# Designing a nanobody against Immunity protein 50

How can a binder satisfy closely spaced acids and bases while also covering exposed hydrocarbon? Immunity protein 50, from Bacillaceae, poses this problem at a site built largely of strands, where charged side chains border nonpolar ones. All structures and binding effects described here are computed predictions, and none has been measured.

Target sequence: MWNDYFSDDKFISMIYSNVPPLKNLRIEKIEISREGDRITIGFDLPMFPDKPPKKWLEKGYSTAFIEIDFFDIKEVNIQSNESSYRGDIEINKDNEADIFTVRIIGTVKTSIKAGVGIIQSVKGY

Starting nanobody: QVQLVESGGGLVQAGGSLRLSCAASESTSSFPDMGWFRQAPGPEREFVATIYQINDRAYYRNSVKGRFTISRDNAKNTVYLQMNNMKPEDTAVYYCAARKETTDDVWEYRLYWGQGTQVTVSS

Predicted complex (target, then binder):
Amino acid sequence: MWNDYFSDDKFISMIYSNVPPLKNLRIEKIEISREGDRITIGFDLPMFPDKPPKKWLEKGYSTAFIEIDFFDIKEVNIQSNESSYRGDIEINKDNEADIFTVRIIGTVKTSIKAGVGIIQSVKGY
Amino acid sequence: QVQLVESGGGLVQAGGSLRLSCAASESTSSFPDMGWFRQAPGPEREFVATIYQINDRAYYRNSVKGRFTISRDNAKNTVYLQMNNMKPEDTAVYYCAARKETTDDVWEYRLYWGQGTQVTVSS
């Protein structure tokens, strides 16, 4: 599953019995920091966790949101003609080359190649 | 105002070591991540290393893995870059950067940069 490529995926693996595939997501942002060699993608996970943190239940949260940072950017393409971003996200890591490859397919079309990928945050709302 | 001050740059022979320091004007615990970037002759800064506060995990550009180590000392509000087995291609101006969120109710952040410190590796 996509989370297995990240060394810091423990929280995701704890809150989901089966980590969901990244299909038909609401994509909140794709952010490029030109001076930071960084791209951040932020999106809703496709379903609320089946093993959520107690604090999320106490607060009445219904959605899990994730941000992933990519550094050491080798390639980026972003194309969109629409005002809302929705799509599938494919994340792979070539273990031999040690390169993340990210593709977004939907109302925004994106390709990213990066040397480093980090799950920055997972939040409820 | 957040200020970042780098020190420890200089001239070193290939195979040598340098330790860079980045002193922050406020608690390093207020920055979700801090890191090092470098700029050789050319227009772009490239990522070198970053350290995340929450899990204290460090991430490195592939070309420096095993040679460079980023670390943090919150008691001194300082982030370090230990550079070992240096190579001429490591020659660059090294910049410290820190990310700080501006408010809790707005997904906004500001990147703060130091002035840079020159590192030169001679053959």
């Amino acid at each position: 599953m996509w989370n297995d490529y990240f060394s810091d995926d423990k929280f995701i693996s704890m809150i989901y019995s089966n980590v969901p595939p990244l299909k038909n997501l609401r994509i909140e942002k794709i952010e490029i920091s030109r001076e930071g060699d960084r791209i951040t993608i932020g999106f809703d996970l496709p379903m609320f966790p089946d093993k959520p943190p107690k604090k999320w239940l106490e607060k009445g949260y219904s959605t899990a949101f994730i941000e992933i940072d990519f550094f050491d950017i080798k390639e980026v393409n972003i194309q969109s003609n629409e005002s809302s971003y929705r799509g599938d996200i494919e994340i792979n890591k070539d273990n031999e080359a040690d390169i993340f490859t990210v593709r977004i397919i939907g109302t925004v079309k994106t390709s990213i190649k990066a040397g480093v990928g980090i799950i920055q945050s997972v939040k409820g709302y | 105002q957040v200020q970042l001050v780098e020190s420890g740059g200089g001239l070193v022979q290939a195979g040598g070591s340098l330790r860079l320091s980045c002193a922050a004007s406020e608690s390093t615990s207020s920055f979700p991540d801090m890191g090092w970037f470098r700029q050789a002759p050319g227009p772009e800064r490239e990522f070198v290393a970053t350290i995340y506060q929450i899990n204290d995990r460090a991430y490195y550009r592939n070309s420096v893995k095993g040679r460079f180590t980023i670390s943090r000392d919150n008691a001194k509000n300082t982030v370090y870059l230990q550079m070992n087995n240096m190579k001429p291609e490591d020659t660059a101006v090294y910049y410290c950067a820190a990310r700080k969120e501006t408010t809790d109710d707005v997904w906004e952040y500001r990147l703060y940069w130091g002035q840079g410190t020159q590192v030169t590796v001679s053959s």

Numbering runs sequentially along each chain, without an antibody scheme. Each variant is made from the current lead, initially the starting nanobody.

## 1. R99Y

If R99Y goes ahead, the current lead is predicted to remain by far the better binder. Arg99, in CDR3, lies against target Gln120 and near the like-charged Arg38. Tyrosine would remove that repulsion, yet the variant has no reliable docked structure, so contacts cannot explain the loss.

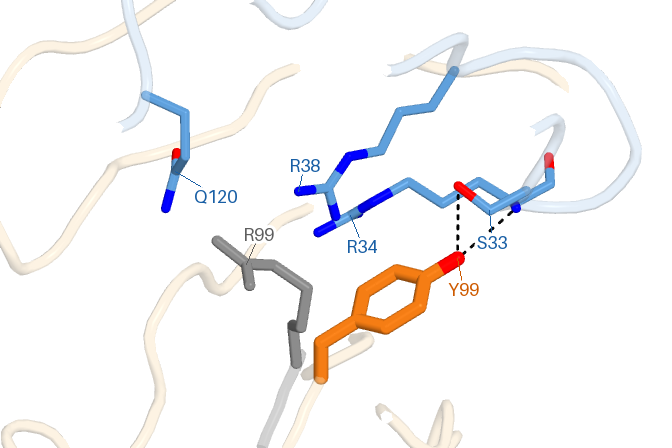
R99Y near target Ser33, Arg34, Arg38 and Gln120, with the old side chain gray, the new one orange and target residues blue. Throughout, dashed lines are the polar contacts of just the one model drawn; the text follows the consensus of the predictions, so the two can differ.

## 2. W107R

The call for W107R is that predicted binding goes up. Trp107, in CDR3, only grazes target Glu67 and Lys123, whereas arginine forms a salt bridge with Glu28. A long cation probably suits this acidic spot better than an underused ring. This variant becomes the current lead.

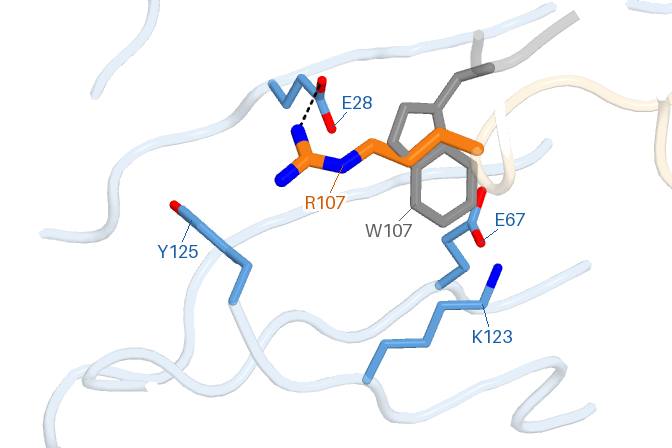
W107R with target Glu28, Glu67, Lys123 and Tyr125.

## 3. V106S

With the current lead as baseline, V106S raises predicted affinity and is kept. Valine brushes target Lys123, and serine makes no lasting contact. However, binder Arg99 gains a salt bridge to target Asp69, and binder Asp105 to Lys123. The benefit may be indirect, with a small polar residue letting CDR3 settle differently.

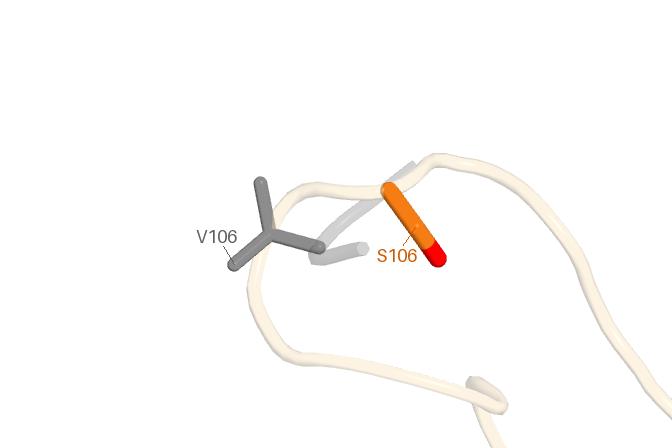
V106S, with no target residue close enough to draw.

## 4. Y109I and L111M

Together, Y109I and L111M severely compromise predicted affinity. In CDR3, Tyr109 hydrogen-bonds to target Glu67 and Gln120, while isoleucine lacks a hydroxyl and merely skims Lys29 and Glu31. Position 111 touches the target lightly as either leucine or methionine. The salt bridges gained with V106S also vanish. Losing tyrosine is a plausible cause, but neither substitution is isolated.

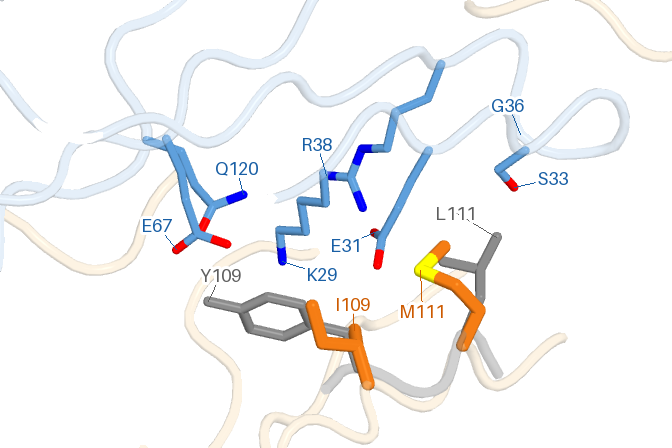
Y109I and L111M with target Lys29, Glu31, Ser33, Arg38, Glu67 and Gln120.

## 5. R99Y

If R99Y is made in this background, the current lead is again expected to bind far better. Arg99 now pairs with target Asp69, which neutral tyrosine cannot do, and the variant again fails to dock convincingly. Since variant 1 suffered without that bridge to lose, arginine's shape may matter too.

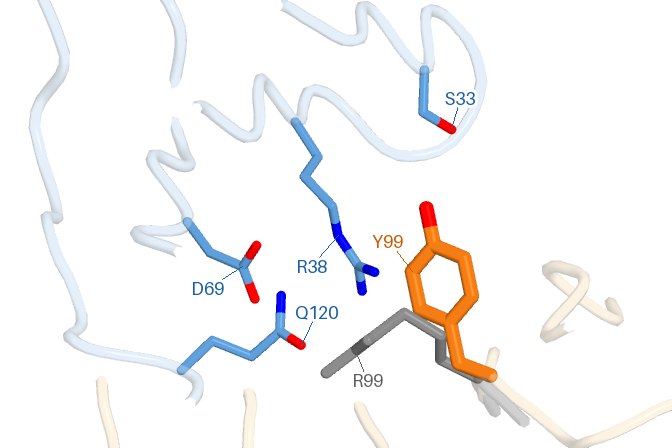
R99Y laid onto the earlier design's pose, with target Ser33, Arg38, Asp69 and Gln120.

## 6. Y59L

For Y59L, predicted binding is sharply down. Tyr59, in CDR2, hydrogen-bonds to target Asp8 and rests on Val116 and Ile118. Leucine keeps that packing and adds Phe71 and Gly117, but loses the hydrogen bond. The pose shifts, breaking the salt bridge from binder Glu44 to target Arg34. Tyrosine's ring and polar tip may together position the nanobody.

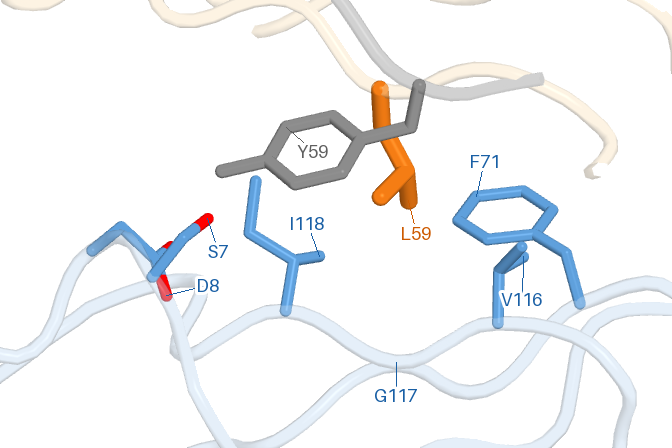
Y59L with target Asp8, Phe71, Val116, Gly117 and Ile118.

## 7. Y52F

Relative to the current lead, Y52F greatly lowers predicted affinity. Tyr52, in CDR2, hydrogen-bonds to target Asp69 and packs against Phe71, Ile118 and Gln120. Phenylalanine retains only Ile118 and Gln120, and binder Arg99 also loses its bridge to Asp69. Only a hydroxyl has been removed, suggesting that it organizes the polar network around this aspartate.

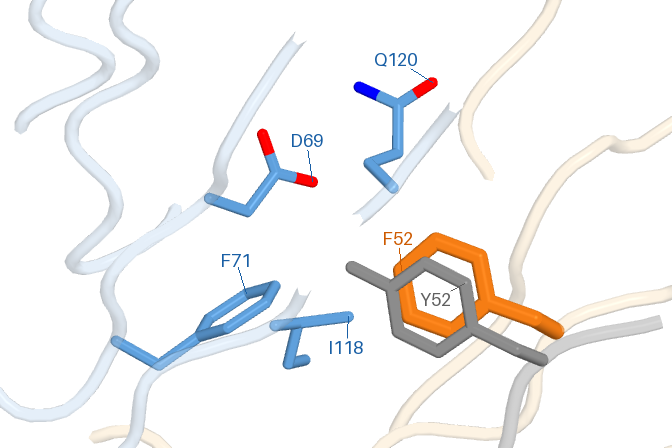
Y52F with target Asp69, Phe71, Ile118 and Gln120.

## 8. Y52D and Y59K

The Y52D and Y59K pair badly weakens predicted binding. No trustworthy pose emerges to replace the tyrosines' hydrogen bonds to target Asp69 and Asp8. Charged groups probably cover the nonpolar Phe71, Val116 and Ile118 poorly, and binder Asp52 could repel target Asp69, though the individual effects are unknown.

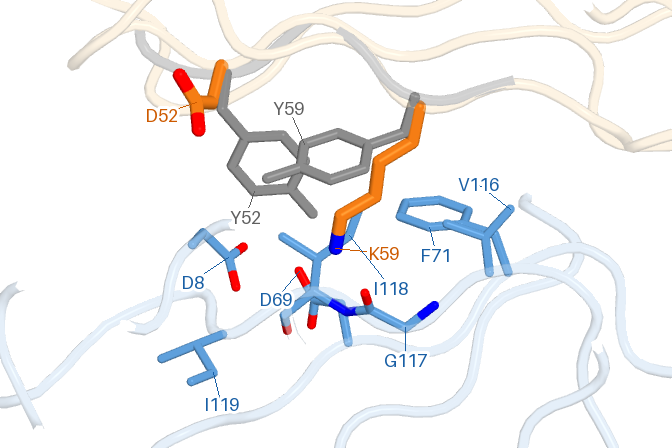
Y52D and Y59K laid onto the earlier design's pose, with target Asp8, Asp69, Phe71, Val116 and Ile118.

## 9. P32V and L111E

If P32V and L111E go ahead, the variant is predicted to roughly match the current lead. In CDR1, valine reaches target Gln120, where proline had no steady contact. Glu111 replaces leucine's glancing contacts with a hydrogen bond to target Ser33 and salt bridges to Arg34 and Arg38. Meanwhile, binder Asp33 switches from Arg38 to Arg34, so the gains may be offset by rearrangement. Neither substitution is kept here.

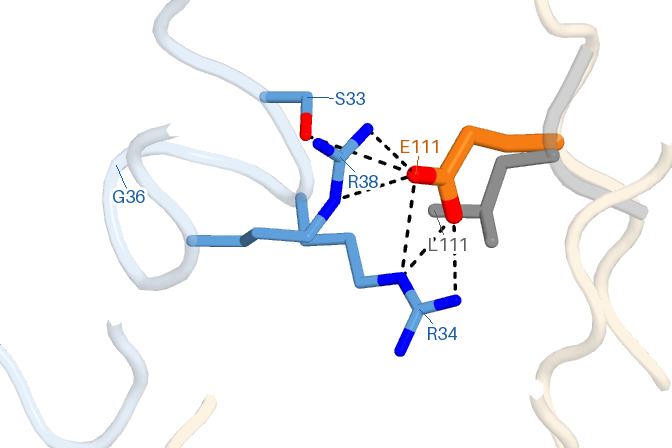
L111E with target Ser33, Arg34, Gly36 and Arg38.

## 10. P32V and R57I

The call for P32V with R57I is stronger predicted binding, and both carry forward. Val32 again meets target Gln120. In CDR2, Arg57 gives up hydrogen bonding to target Ser7, and isoleucine lies against Asp8. Binder Tyr59 moves its hydrogen bond from Asp8 to Ser7, while binder Asn55 takes up Asp8. This exchange may fit the target loop better, but neither substitution is tested alone.

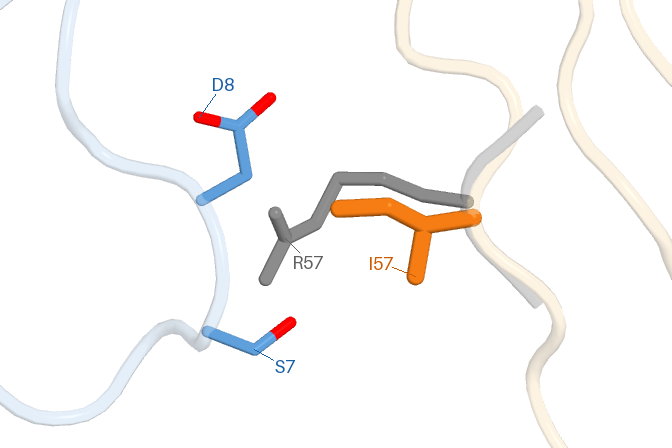
R57I with target Ser7 and Asp8.

## 11. I54R

Against the current lead, I54R leaves predicted affinity near baseline and is not adopted. Ile54, in CDR2, scarcely reaches target Gln120. Arginine adds a salt bridge to Asp8 and hydrogen bonds to the backbone of Ile119 and Gln120. The cost of desolvating and ordering a flexible side chain may cancel these gains.

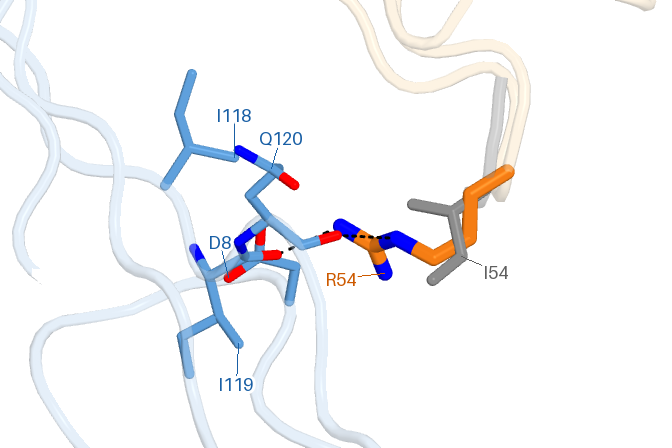
I54R with target Asp8, Ile118, Ile119 and Gln120.

## 12. D33N and L111E

Combining D33N and L111E boosts predicted affinity, giving a new lead. In CDR1, Asp33 pairs with target Arg38 but sits near the like-charged Asp69; neutral asparagine only brushes Phe71. Glu111, replacing a loosely touching leucine, takes over Arg38 and hydrogen-bonds to target Ser33. Relocating the acid plausibly preserves attraction while relieving repulsion. That would fit variant 9, which retains binder Asp33, although the backgrounds differ.

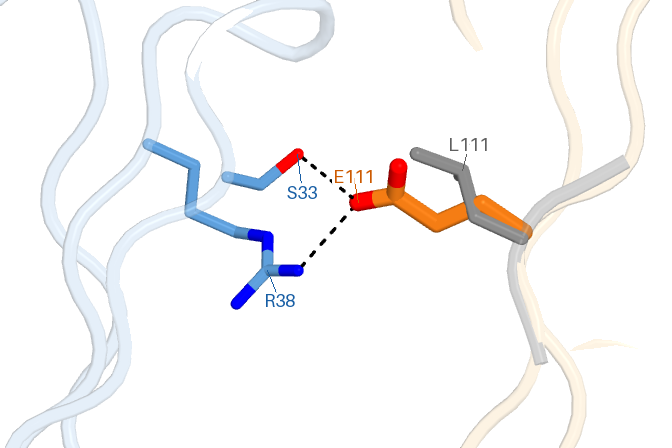
L111E with target Ser33 and Arg38.

## 13. N55D and E101D

With N55D and E101D, the variant is expected to bind less well than the current lead. Asn55 hydrogen-bonds to target Asp8, whereas aspartate loses that contact and just grazes Lys10. CDR3 position 101 bridges to target Lys123 with either acid. Replacing a donor with a negative charge near Asp8 is the likelier problem, though the pairing leaves this uncertain.

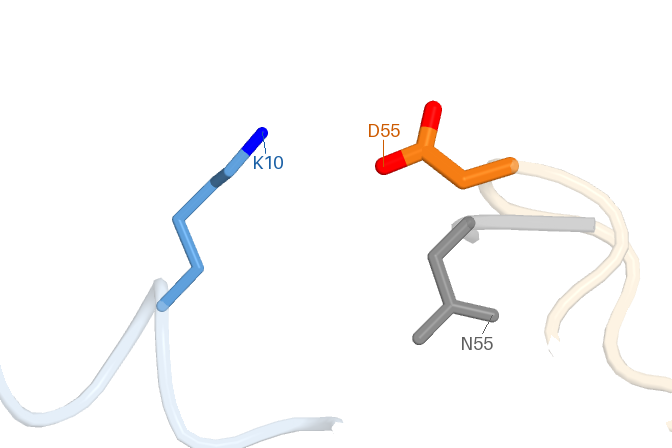
N55D near target Lys10, with the old binder laid onto the new pose.

## 14. R99G and Y109F

For R99G with Y109F, predicted binding falls steeply. Glycine abandons arginine's bridge to target Asp69 and its packing on Arg38. Phe109 touches target Gln120 but cannot make tyrosine's hydrogen bonds to it or Glu67. Either loss could contribute.

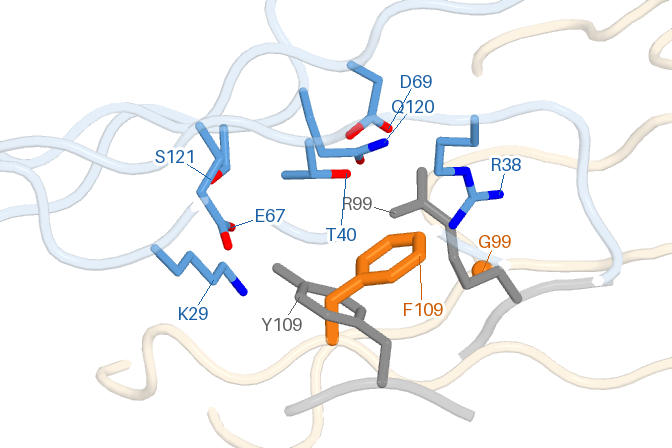
R99G and Y109F with target Arg38, Glu67, Asp69 and Gln120.

## 15. R99H

With the current lead as baseline, R99H lowers predicted affinity. Histidine still packs against target Arg38 and adds a hydrogen bond to it, but the Asp69 salt bridge disappears. Like tyrosine and glycine, it apparently cannot replace arginine's combination of reach and charge.

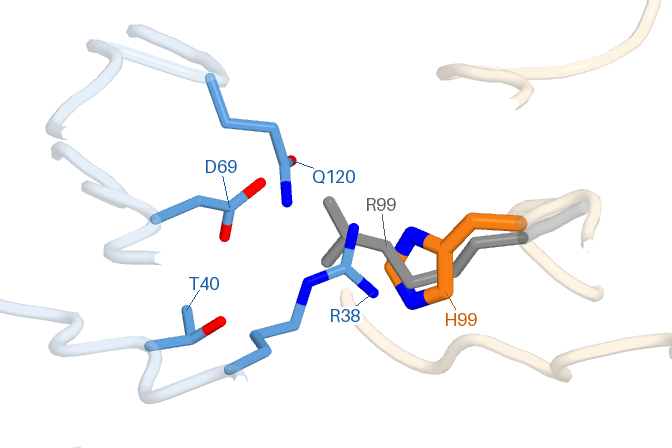
R99H with target Arg38, Thr40, Asp69 and Gln120.

## The resulting design

Variant 12 is the best overall, carrying P32V, D33N, R57I, V106S, W107R and L111E. Its interface is confidently modelled, and it is predicted to bind far better than the starting nanobody.

Final sequence: QVQLVESGGGLVQAGGSLRLSCAASESTSSFVNMGWFRQAPGPEREFVATIYQINDIAYYRNSVKGRFTISRDNAKNTVYLQMNNMKPEDTAVYYCAARKETTDDSREYREYWGQGTQVTVSS

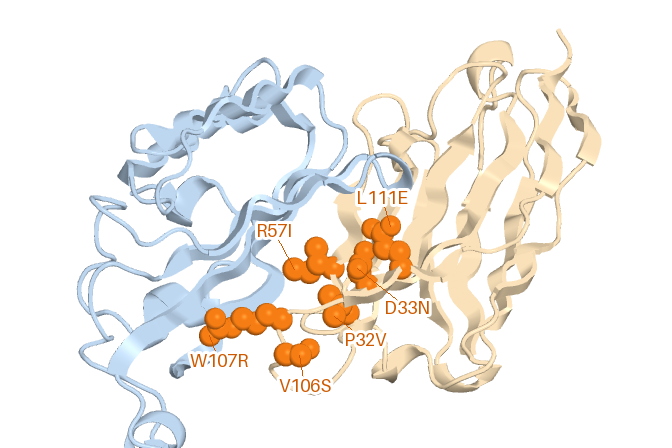
The final complex, with the target pale blue, the binder pale orange and side chains that differ from the start as orange spheres.

## What this target wants

The predictions favor aromatic cover for target Phe71, Val116 and Ile118, supplied by framework Phe37 and Phe47 and by CDR2 Tyr52 and Tyr59. These tyrosines also offer hydroxyls to target Asp69 and Ser7, as binder Tyr109 does to Glu67 and Gln120.

Around this core, they favor binder arginines at 99 and 107, facing target Asp69 and Glu28, and a small polar residue at 106. Paired substitutions support binder Val32 with Ile57, neutral residues at 33 and 55, and Glu111 facing target Arg38.

The models disfavor replacing the interface tyrosines or Arg99, and placing acids beside target Asp8 or Asp69. An added salt bridge does not guarantee better predicted binding, so each should be weighed against the contacts it displaces.